Biochemist: The target is a bacterial dinitrogenase iron-molybdenum cofactor biosynthesis protein.

Target sequence: MKVIVTSEGKNLDSKVDQRFGRAKYFMLVDTDTMEYQVIDNEAVSQGGGAGVKAAQITIDSGAKVLLTGNVGPNAYEVLKSGGMDIIVGVNGTIREAIQKFKSGELKSEGGPNVASHHGLQ

Starting minibinder: PTPEEIAEALQEIEEALQKQPGYEESDLWRQMRVLRTLLRWEEAGAGNSEETGSPDELMRFARRRLRRRLRRHRRLMPRRVRRLFGVN

This is the structural model for those sequences.
């Protein structure tokens, strides 16, 4: 299964980036093989619309599940329209997050974890 | 292209894909739905917020991604769709 994780760095020992739209990298991981690709988040340098553009990038990656810290309501809507299962509140390293996902410790949520304007977005 | 022309093309893409088994899992279907959501926001006047940014930029970004997927599926697409997105 392909899972995409927001990452502060380019390897599996990097920390999960808590910001979805302004994450430094996306890590596209095949959870069966643990092979991965690093995708630069080109949306982070383009000013407005970063969350929505990041959503488009992650949908385009082919991932079925997103692991991240926080997602704003508009980015969330785009992600859901693109058929993404979204897990928020993910901490630790990329490796730890993937391990928890594979073990079933992480569950997809029914909405964004950023109400109104409160949050890290 | 005008928003109406894009909306009509998206309807044609949807109809073509619905004839294929498992169409909801295709990369083209996913990108089509994203663009449809963006068109809905533009029609509602929801542009130029910090999260959405400029409507023109956002639409241009989404259209580039849709075009890449259309190239992979061009044999399934009506000629009008292929012309509109430049994937002949």
């Amino acid at each position: 299964m392909k899972v995409i994780v927001t990452s502060e760095g380019k390897n599996l020992d990097s920390k999960v980036d808590q910001r979805f739209g302004r994450a430094k990298y996306f890590m596209l991981v095949d959870t069966d093989t643990m092979e991965y690709q690093v995708i630069d988040n080109e949306a982070v340098s383009q000013g407005g619309g970063a969350g929505v553009k990041a959503a488009q990038i992650t949908i385009d990656s082919g991932a079925k599940v997103l692991l991240t810290g926080n997602v704003g309501p508009n980015a969330y809507e785009v992600l859901k329209s693109g058929g993404m299962d979204i897990i928020v509140g993910v901490n630790g390293t990329i490796r730890e997050a993937i391990q928890k996902f594979k073990s079933g410790e992480l569950k997809s949520e029914g909405g964004p974890n950023v109400a109104s304007h409160h949050g890290l977005q | 292209p005008t928003p109406e022309e894009i909306a009509e093309a998206l309807q044609e893409i949807e109809e073509a894909l619905q004839k294929q088994p498992g169409y909801e899992e295709s990369d083209l279907w996913r990108q089509m739905r994203v663009l449809r959501t963006l068109l809905r926001w533009e029609e509602a006047g929801a542009g130029n917020s910090e999260e959405t940014g400029s409507p023109d930029e956002l639409m241009r970004f989404a259209r580039r991604r849709l075009r890449r997927r259309l190239r992979r599926h061009r044999r399934l697409m009506p000629r009008r769709v292929r012309r509109l997105f430049g994937v002949n």

Structural biologist: Every structure and outcome here comes from computation, not from experiment.

Biochemist: Can you tell me whether V34N improves the binder's affinity for the target?

Structural biologist: No, predicted affinity drops sharply. Val34, on the binder's second helix, rests against the target's Gln56, Ile59 and Val78. With asparagine there, the model finds no convincing way to dock the binder. I infer that this largely greasy patch suits a polar amide poorly.

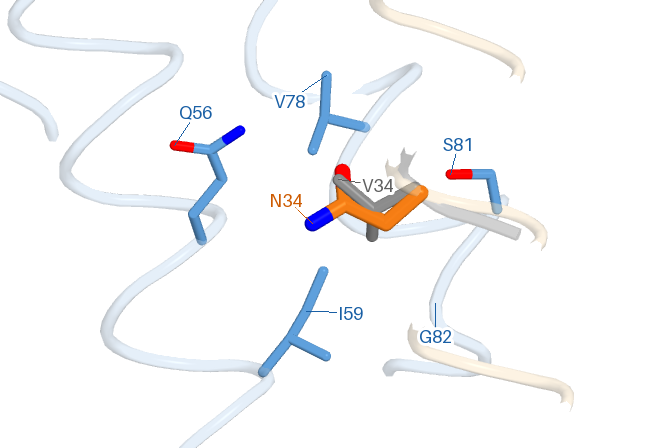
V34N near target Gln56, Ile59 and Val78, with the old side chain in gray, the new one in orange and the target's residues in blue. Dashes in these pictures mark polar contacts in a single prediction; a bond that most other predictions lack is treated as absent in the text.

Biochemist: Tell me plainly whether F61Y helps or harms binding.

Structural biologist: Neither, really, in the prediction. Phe61, on the binder's third helix, lies against target Glu42, Lys53, Gln56 and Ile57. Tyrosine keeps the Gln56 contact and hydrogen-bonds to Glu42, but the other packing goes, and binder Ala62 and Arg65 lose touch with Gln56. The gain and losses may cancel.

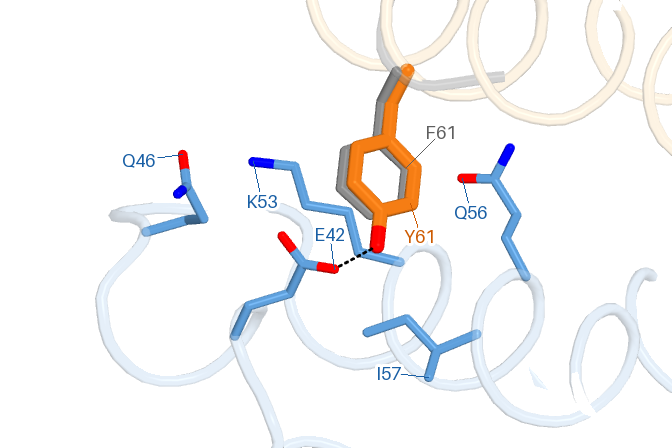
F61Y beside target Glu42, Lys53, Gln56 and Ile57.

Biochemist: Suppose we introduce W41N. What happens to binding?

Structural biologist: Predicted binding stays put. Trp41, on the second helix, covers target Val52, Asn74, Glu77 and Val78. Asparagine offers only a hydrogen bond to Glu77, and binder Glu51 loses one to Asn74. For all its surface, the big ring appears to bring little net benefit.

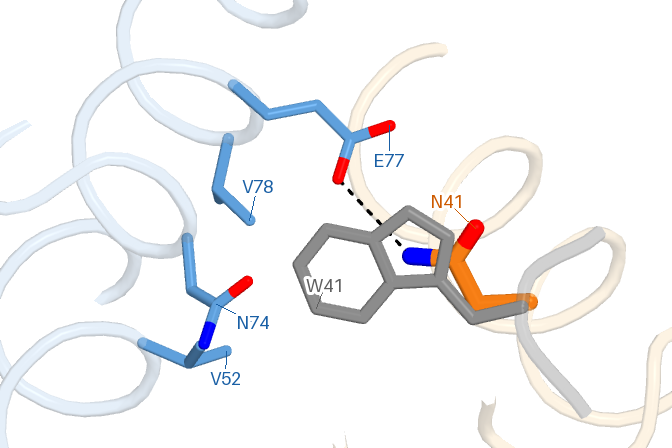
W41N with target Val52, Asn74, Glu77 and Val78.

Biochemist: Does R68L improve affinity?

Structural biologist: No, computed affinity is steady. Arg68, on the third helix, forms a salt bridge with target Asp60, whereas leucine makes no lasting contact. Binder Arg65 and Arg69 also pair with Asp60 in the starting design, which may make this bridge dispensable.

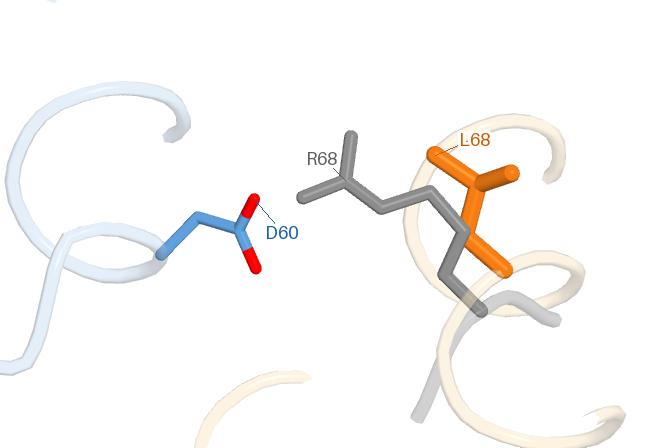
R68L and target Asp60.

Biochemist: Does F61W help or harm?

Structural biologist: Neither, by the prediction. Tryptophan lies against the same target residues as phenylalanine: Glu42, Lys53, Gln56 and Ile57. Binder Ala62 loses its backbone hydrogen bond to Gln56. The site seems to accept different aromatic rings without rewarding extra size.

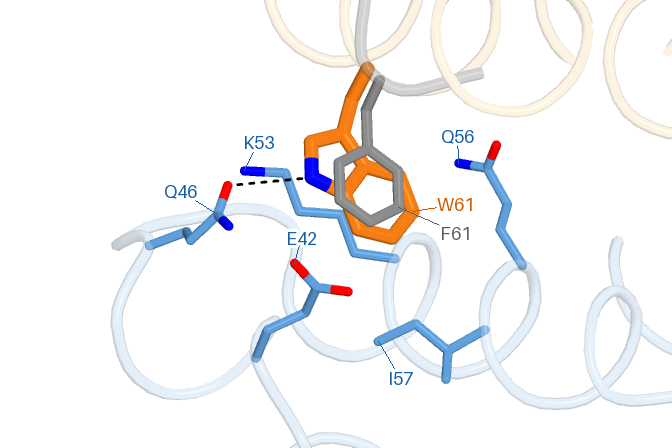
F61W among target Glu42, Lys53, Gln56 and Ile57.

Biochemist: What happens to binding with E57R?

Structural biologist: It is expected to stay where it is. Glu57, on the third helix, makes a salt bridge with target Lys53, which arginine only grazes. Binder Glu51 also loses a hydrogen bond to the target's Ala75 backbone, and binder Arg65 comes off Gln56. Since even charge reversal is tolerated, that bridge probably contributes little.

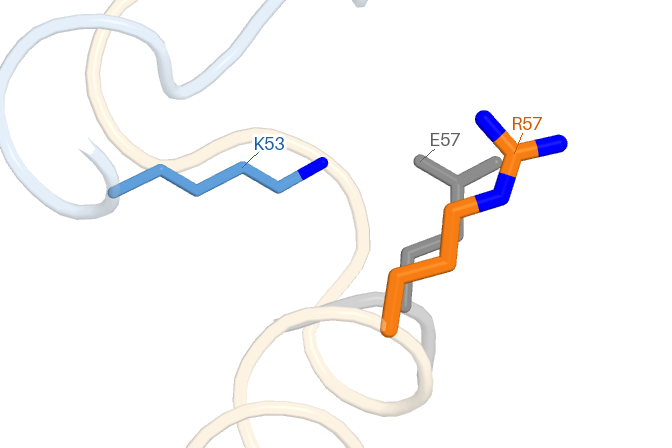
E57R next to target Lys53.

Biochemist: Would R68W raise the affinity?

Structural biologist: No, modelled affinity holds level. Like leucine, tryptophan gives up the bridge to target Asp60 and finds no stable partner. Binder Phe61 also slips off Glu42, and binder Arg65 off Gln56. Position 68 looks tolerant, and the working design is still the starting sequence.

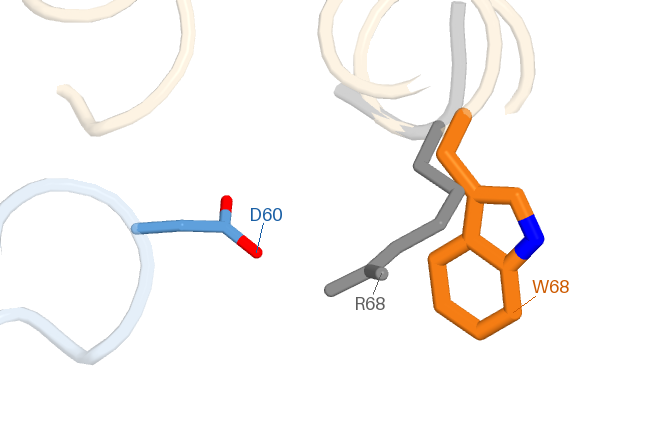
R68W and target Asp60.

Biochemist: Give me the verdict on L28A: help or harm?

Structural biologist: It helps predicted binding. Neither leucine nor alanine at this second-helix position keeps any contact with the target, and the only change elsewhere is that binder Arg65 stops packing on target Gln56. The contacts don't explain the gain. L28A is carried forward into the working design.

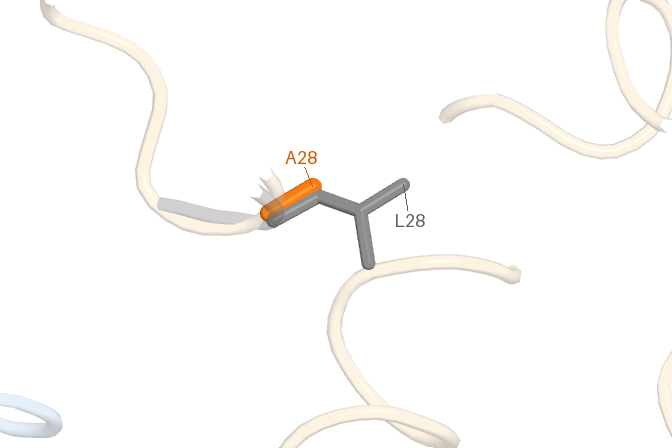
L28A, with no target residue close enough to be drawn.

Biochemist: Say we add T52Y. What does binding do?

Structural biologist: The prediction hardly moves. Thr52, in the binder loop between the second and third helices, rests on target Asn74. Tyrosine keeps that contact and adds a hydrogen bond to the same residue. A bond like this may merely replace one to water. Threonine stays.

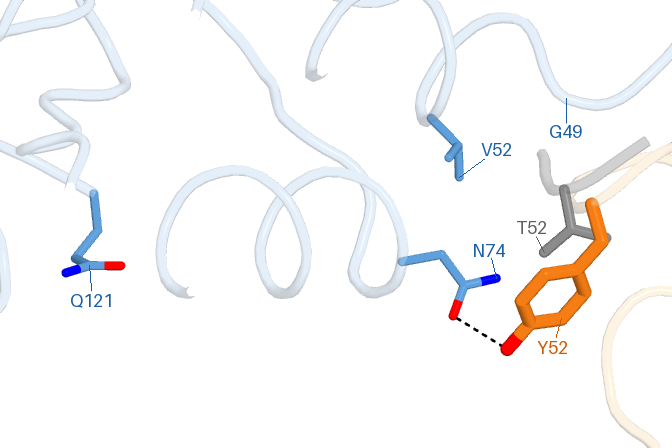
T52Y near target Gly49, Val52 and Asn74.

Biochemist: Can you tell me whether W41L improves affinity?

Structural biologist: Yes, predicted affinity improves greatly. In the working design, Trp41 covers target Val52, Asn74, Glu77 and Val78 and hydrogen-bonds to Glu77. Leucine touches only Asn74, but its neighbours shift: binder Gln31 gains hydrogen bonds to target Gln56 and Asp60, and binder Thr37 settles on Val78. Meanwhile binder Glu25 loses a salt bridge to target Lys64, and binder Arg30 loses hydrogen bonds to the Ala63 and Gly82 backbone.

Perhaps the smaller side chain lets the helix seat better. Asparagine brings no such gain, albeit without L28A, so leucine's shape or nonpolar character probably matters too. The working design becomes L28A/W41L.

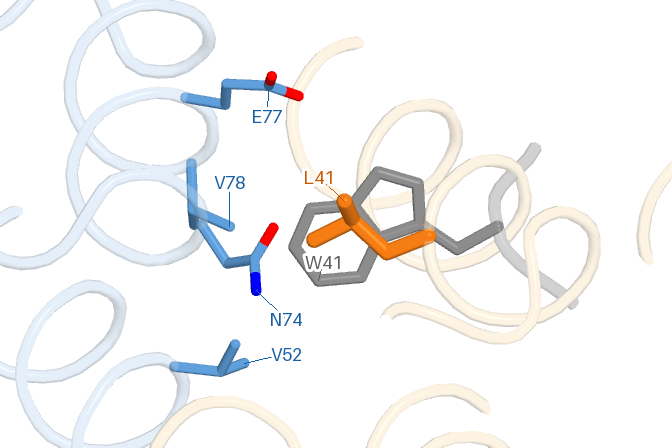
W41L with target Val52, Asn74, Glu77 and Val78.

Biochemist: Tell me plainly whether F61Q helps or harms.

Structural biologist: It harms, according to the model. Phe61 now lies on target Val52, Lys53 and Gln56. Glutamine trades that packing for a hydrogen bond to Gln56, and binder Arg65 gains one as well. However, binder Gln31 loses its bonds to Gln56 and Asp60, and binder Thr37 stops packing on Ser81. Polar links seem a poor substitute for a broad ring here.

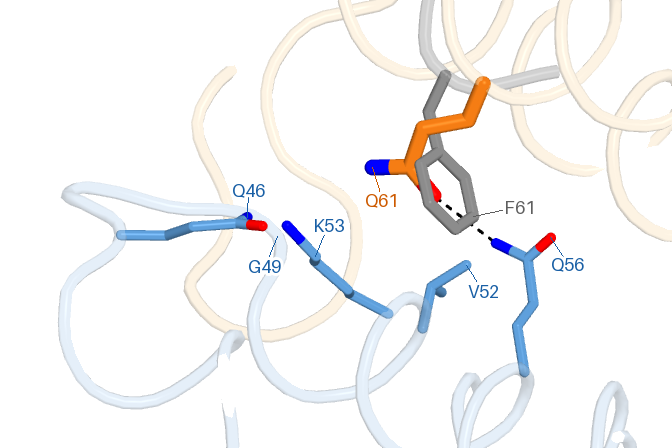
F61Q beside target Val52, Lys53 and Gln56.

Biochemist: And if we introduce N48I?

Structural biologist: Predicted binding decreases. Asn48, in the binder's loop, only brushes target Asn74, and isoleucine has no persistent contact. So small a change hardly explains the drop. Asparagine can adopt turn conformations that branched isoleucine resists, so loop shape is a possible cause.

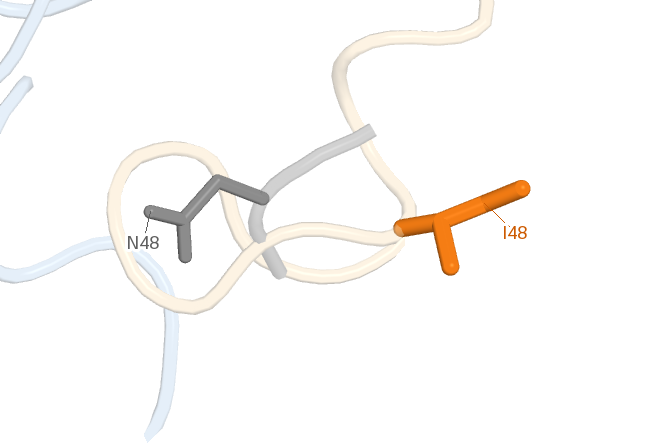
N48I, with the old binder laid onto the new pose and no target residue close enough to be drawn.

Biochemist: Does L38Q improve affinity?

Structural biologist: No, computed affinity falls steeply. Leu38, on the second helix, sits lightly against target Val52 and Val78. Glutamine packs on Val52 and hydrogen-bonds to Gln56, while binder Gln31 loses its own bond to Gln56, and binder Thr52 and Phe61 leave Val52. New contacts from binder Glu57, Leu58 and Arg65 don't compensate. I suspect that a polar group beside those valines is costly and unsettles the surrounding packing.

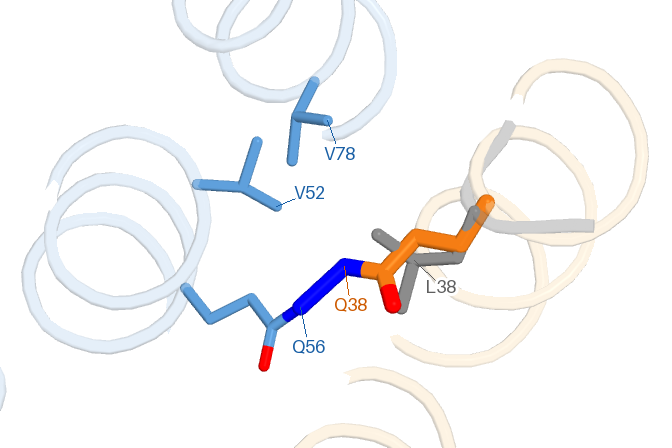
L38Q among target Val52, Gln56 and Val78.

Biochemist: Is F61P a help or a harm?

Structural biologist: A large harm, in the prediction. The ring's packing on target Val52, Lys53 and Gln56 dwindles to a glancing contact with Gln56. Binder Glu57 and Leu58 pick up contacts nearby, but binder Gln31 loses its bond to Gln56, and binder Glu50 lets go of target Arg22 and Ala50. Proline lacks a backbone amide hydrogen, so it probably distorts the helix besides removing the ring.

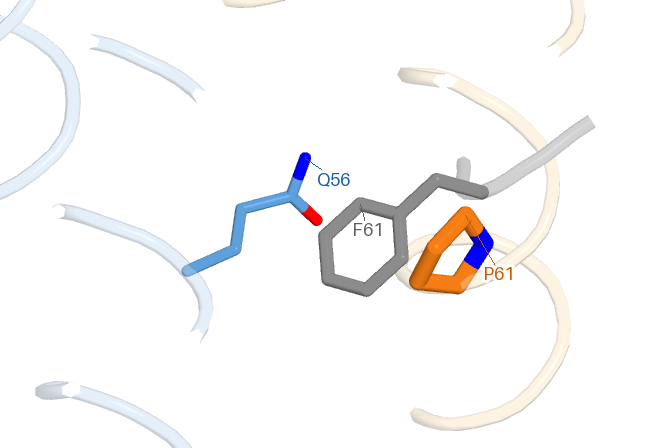
F61P near target Gln56, with the old binder laid onto the new pose.

Biochemist: What happens if V34N goes into the present working design?

Structural biologist: Predicted binding decreases sharply again. Here Val34 packs on target Ile59. Asparagine instead lies against Ser81 and hydrogen-bonds to it, while binder Thr37 loses its bond to Ser81 and binder Gln31 loses those to Gln56 and Asp60. Both backgrounds suggest that this position needs a nonpolar contact with Ile59.

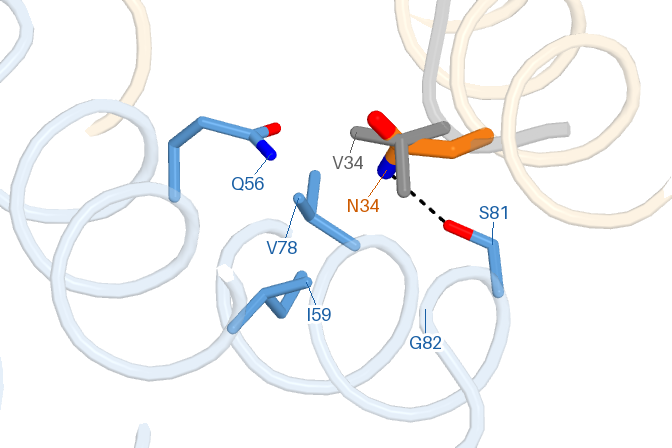
V34N with target Gln56, Ile59, Val78 and Ser81.

Biochemist: Would Q31Y improve affinity?

Structural biologist: No, modelled affinity drops a long way. Gln31, on the second helix, hydrogen-bonds to target Gln56 and Asp60. Tyrosine packs on Ile59 and Asp60 and bonds to the side chain and backbone of Asp60, but gives up Gln56. Binder Thr52 and Phe61 also leave target Val52, though binder Glu51, Leu58 and Phe61 find new packing. The bulky ring may push the binder out of a better fit.

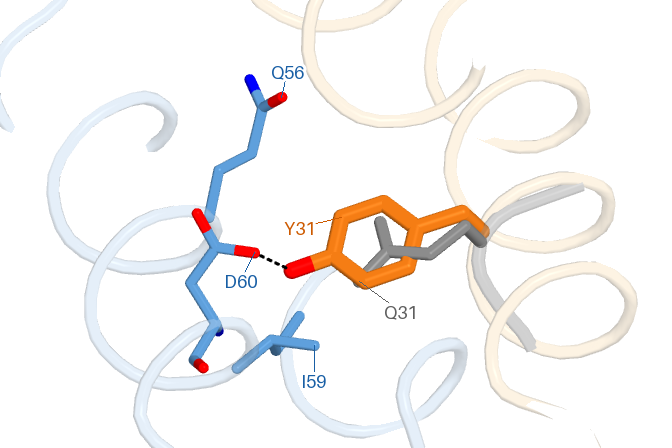
Q31Y beside target Gln56, Ile59 and Asp60.

Biochemist: Tell me plainly whether R69Q helps or harms.

Structural biologist: It helps predicted binding. Arg69, on the third helix, forms a salt bridge with target Asp60, and glutamine makes no lasting contact. That loss doesn't explain the gain. Binder Gln31 and Arg65 still engage Asp60, so the bridge may be redundant. R69Q joins the working design.

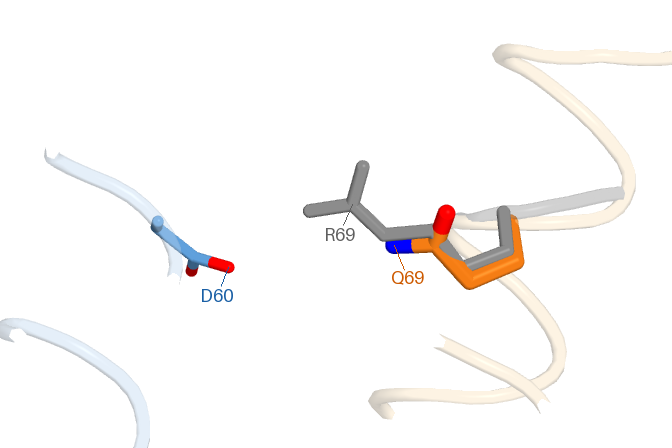
R69Q and target Asp60.

Biochemist: Which candidate is best overall?

Structural biologist: L28A/W41L/R69Q, which is predicted to bind far better than the starting design.

Final sequence: PTPEEIAEALQEIEEALQKQPGYEESDAWRQMRVLRTLLRLEEAGAGNSEETGSPDELMRFARRRLRRQLRRHRRLMPRRVRRLFGVN

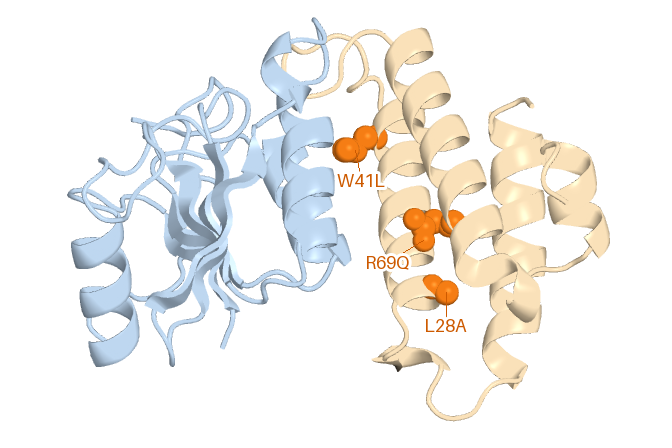
The whole final complex, with the target in pale blue, the binder in pale orange and the side chains that differ from the start as orange spheres.

Biochemist: So what does this target want from a binder?

Structural biologist: The predictions favor nonpolar side chains against the target's helical face around Val52, Ile59 and Val78. On the binder, that means valine at 34, leucine at 38 and an aromatic ring at 61, with leucine preferred to tryptophan at 41. They also favor glutamine over tyrosine at 31, where it links target Gln56 and Asp60.

Around that core, binder Arg30 rests on target Ile59 and Gly82, Thr37 bonds to Ser81, Arg40 pairs with Glu77, and Arg65 pairs with Asp60. In the binder's loop, Glu50 pairs with target Arg22, Glu50 and Glu51 make backbone bonds along target Gly49 to Val52, and Glu51 also holds Asn74. No candidate mutates those binder residues, so their importance is inferred from the modelled structure alone.

The salt bridges from binder positions 57, 68 and 69 look dispensable, and the predictions prefer glutamine at 69 and alanine at 28, though neither holds the target. They argue against polar amides at 34, 38 and 61, proline at 61 and isoleucine at 48. Above all, they favor a well-seated nonpolar core over new hydrogen bonds that disturb it.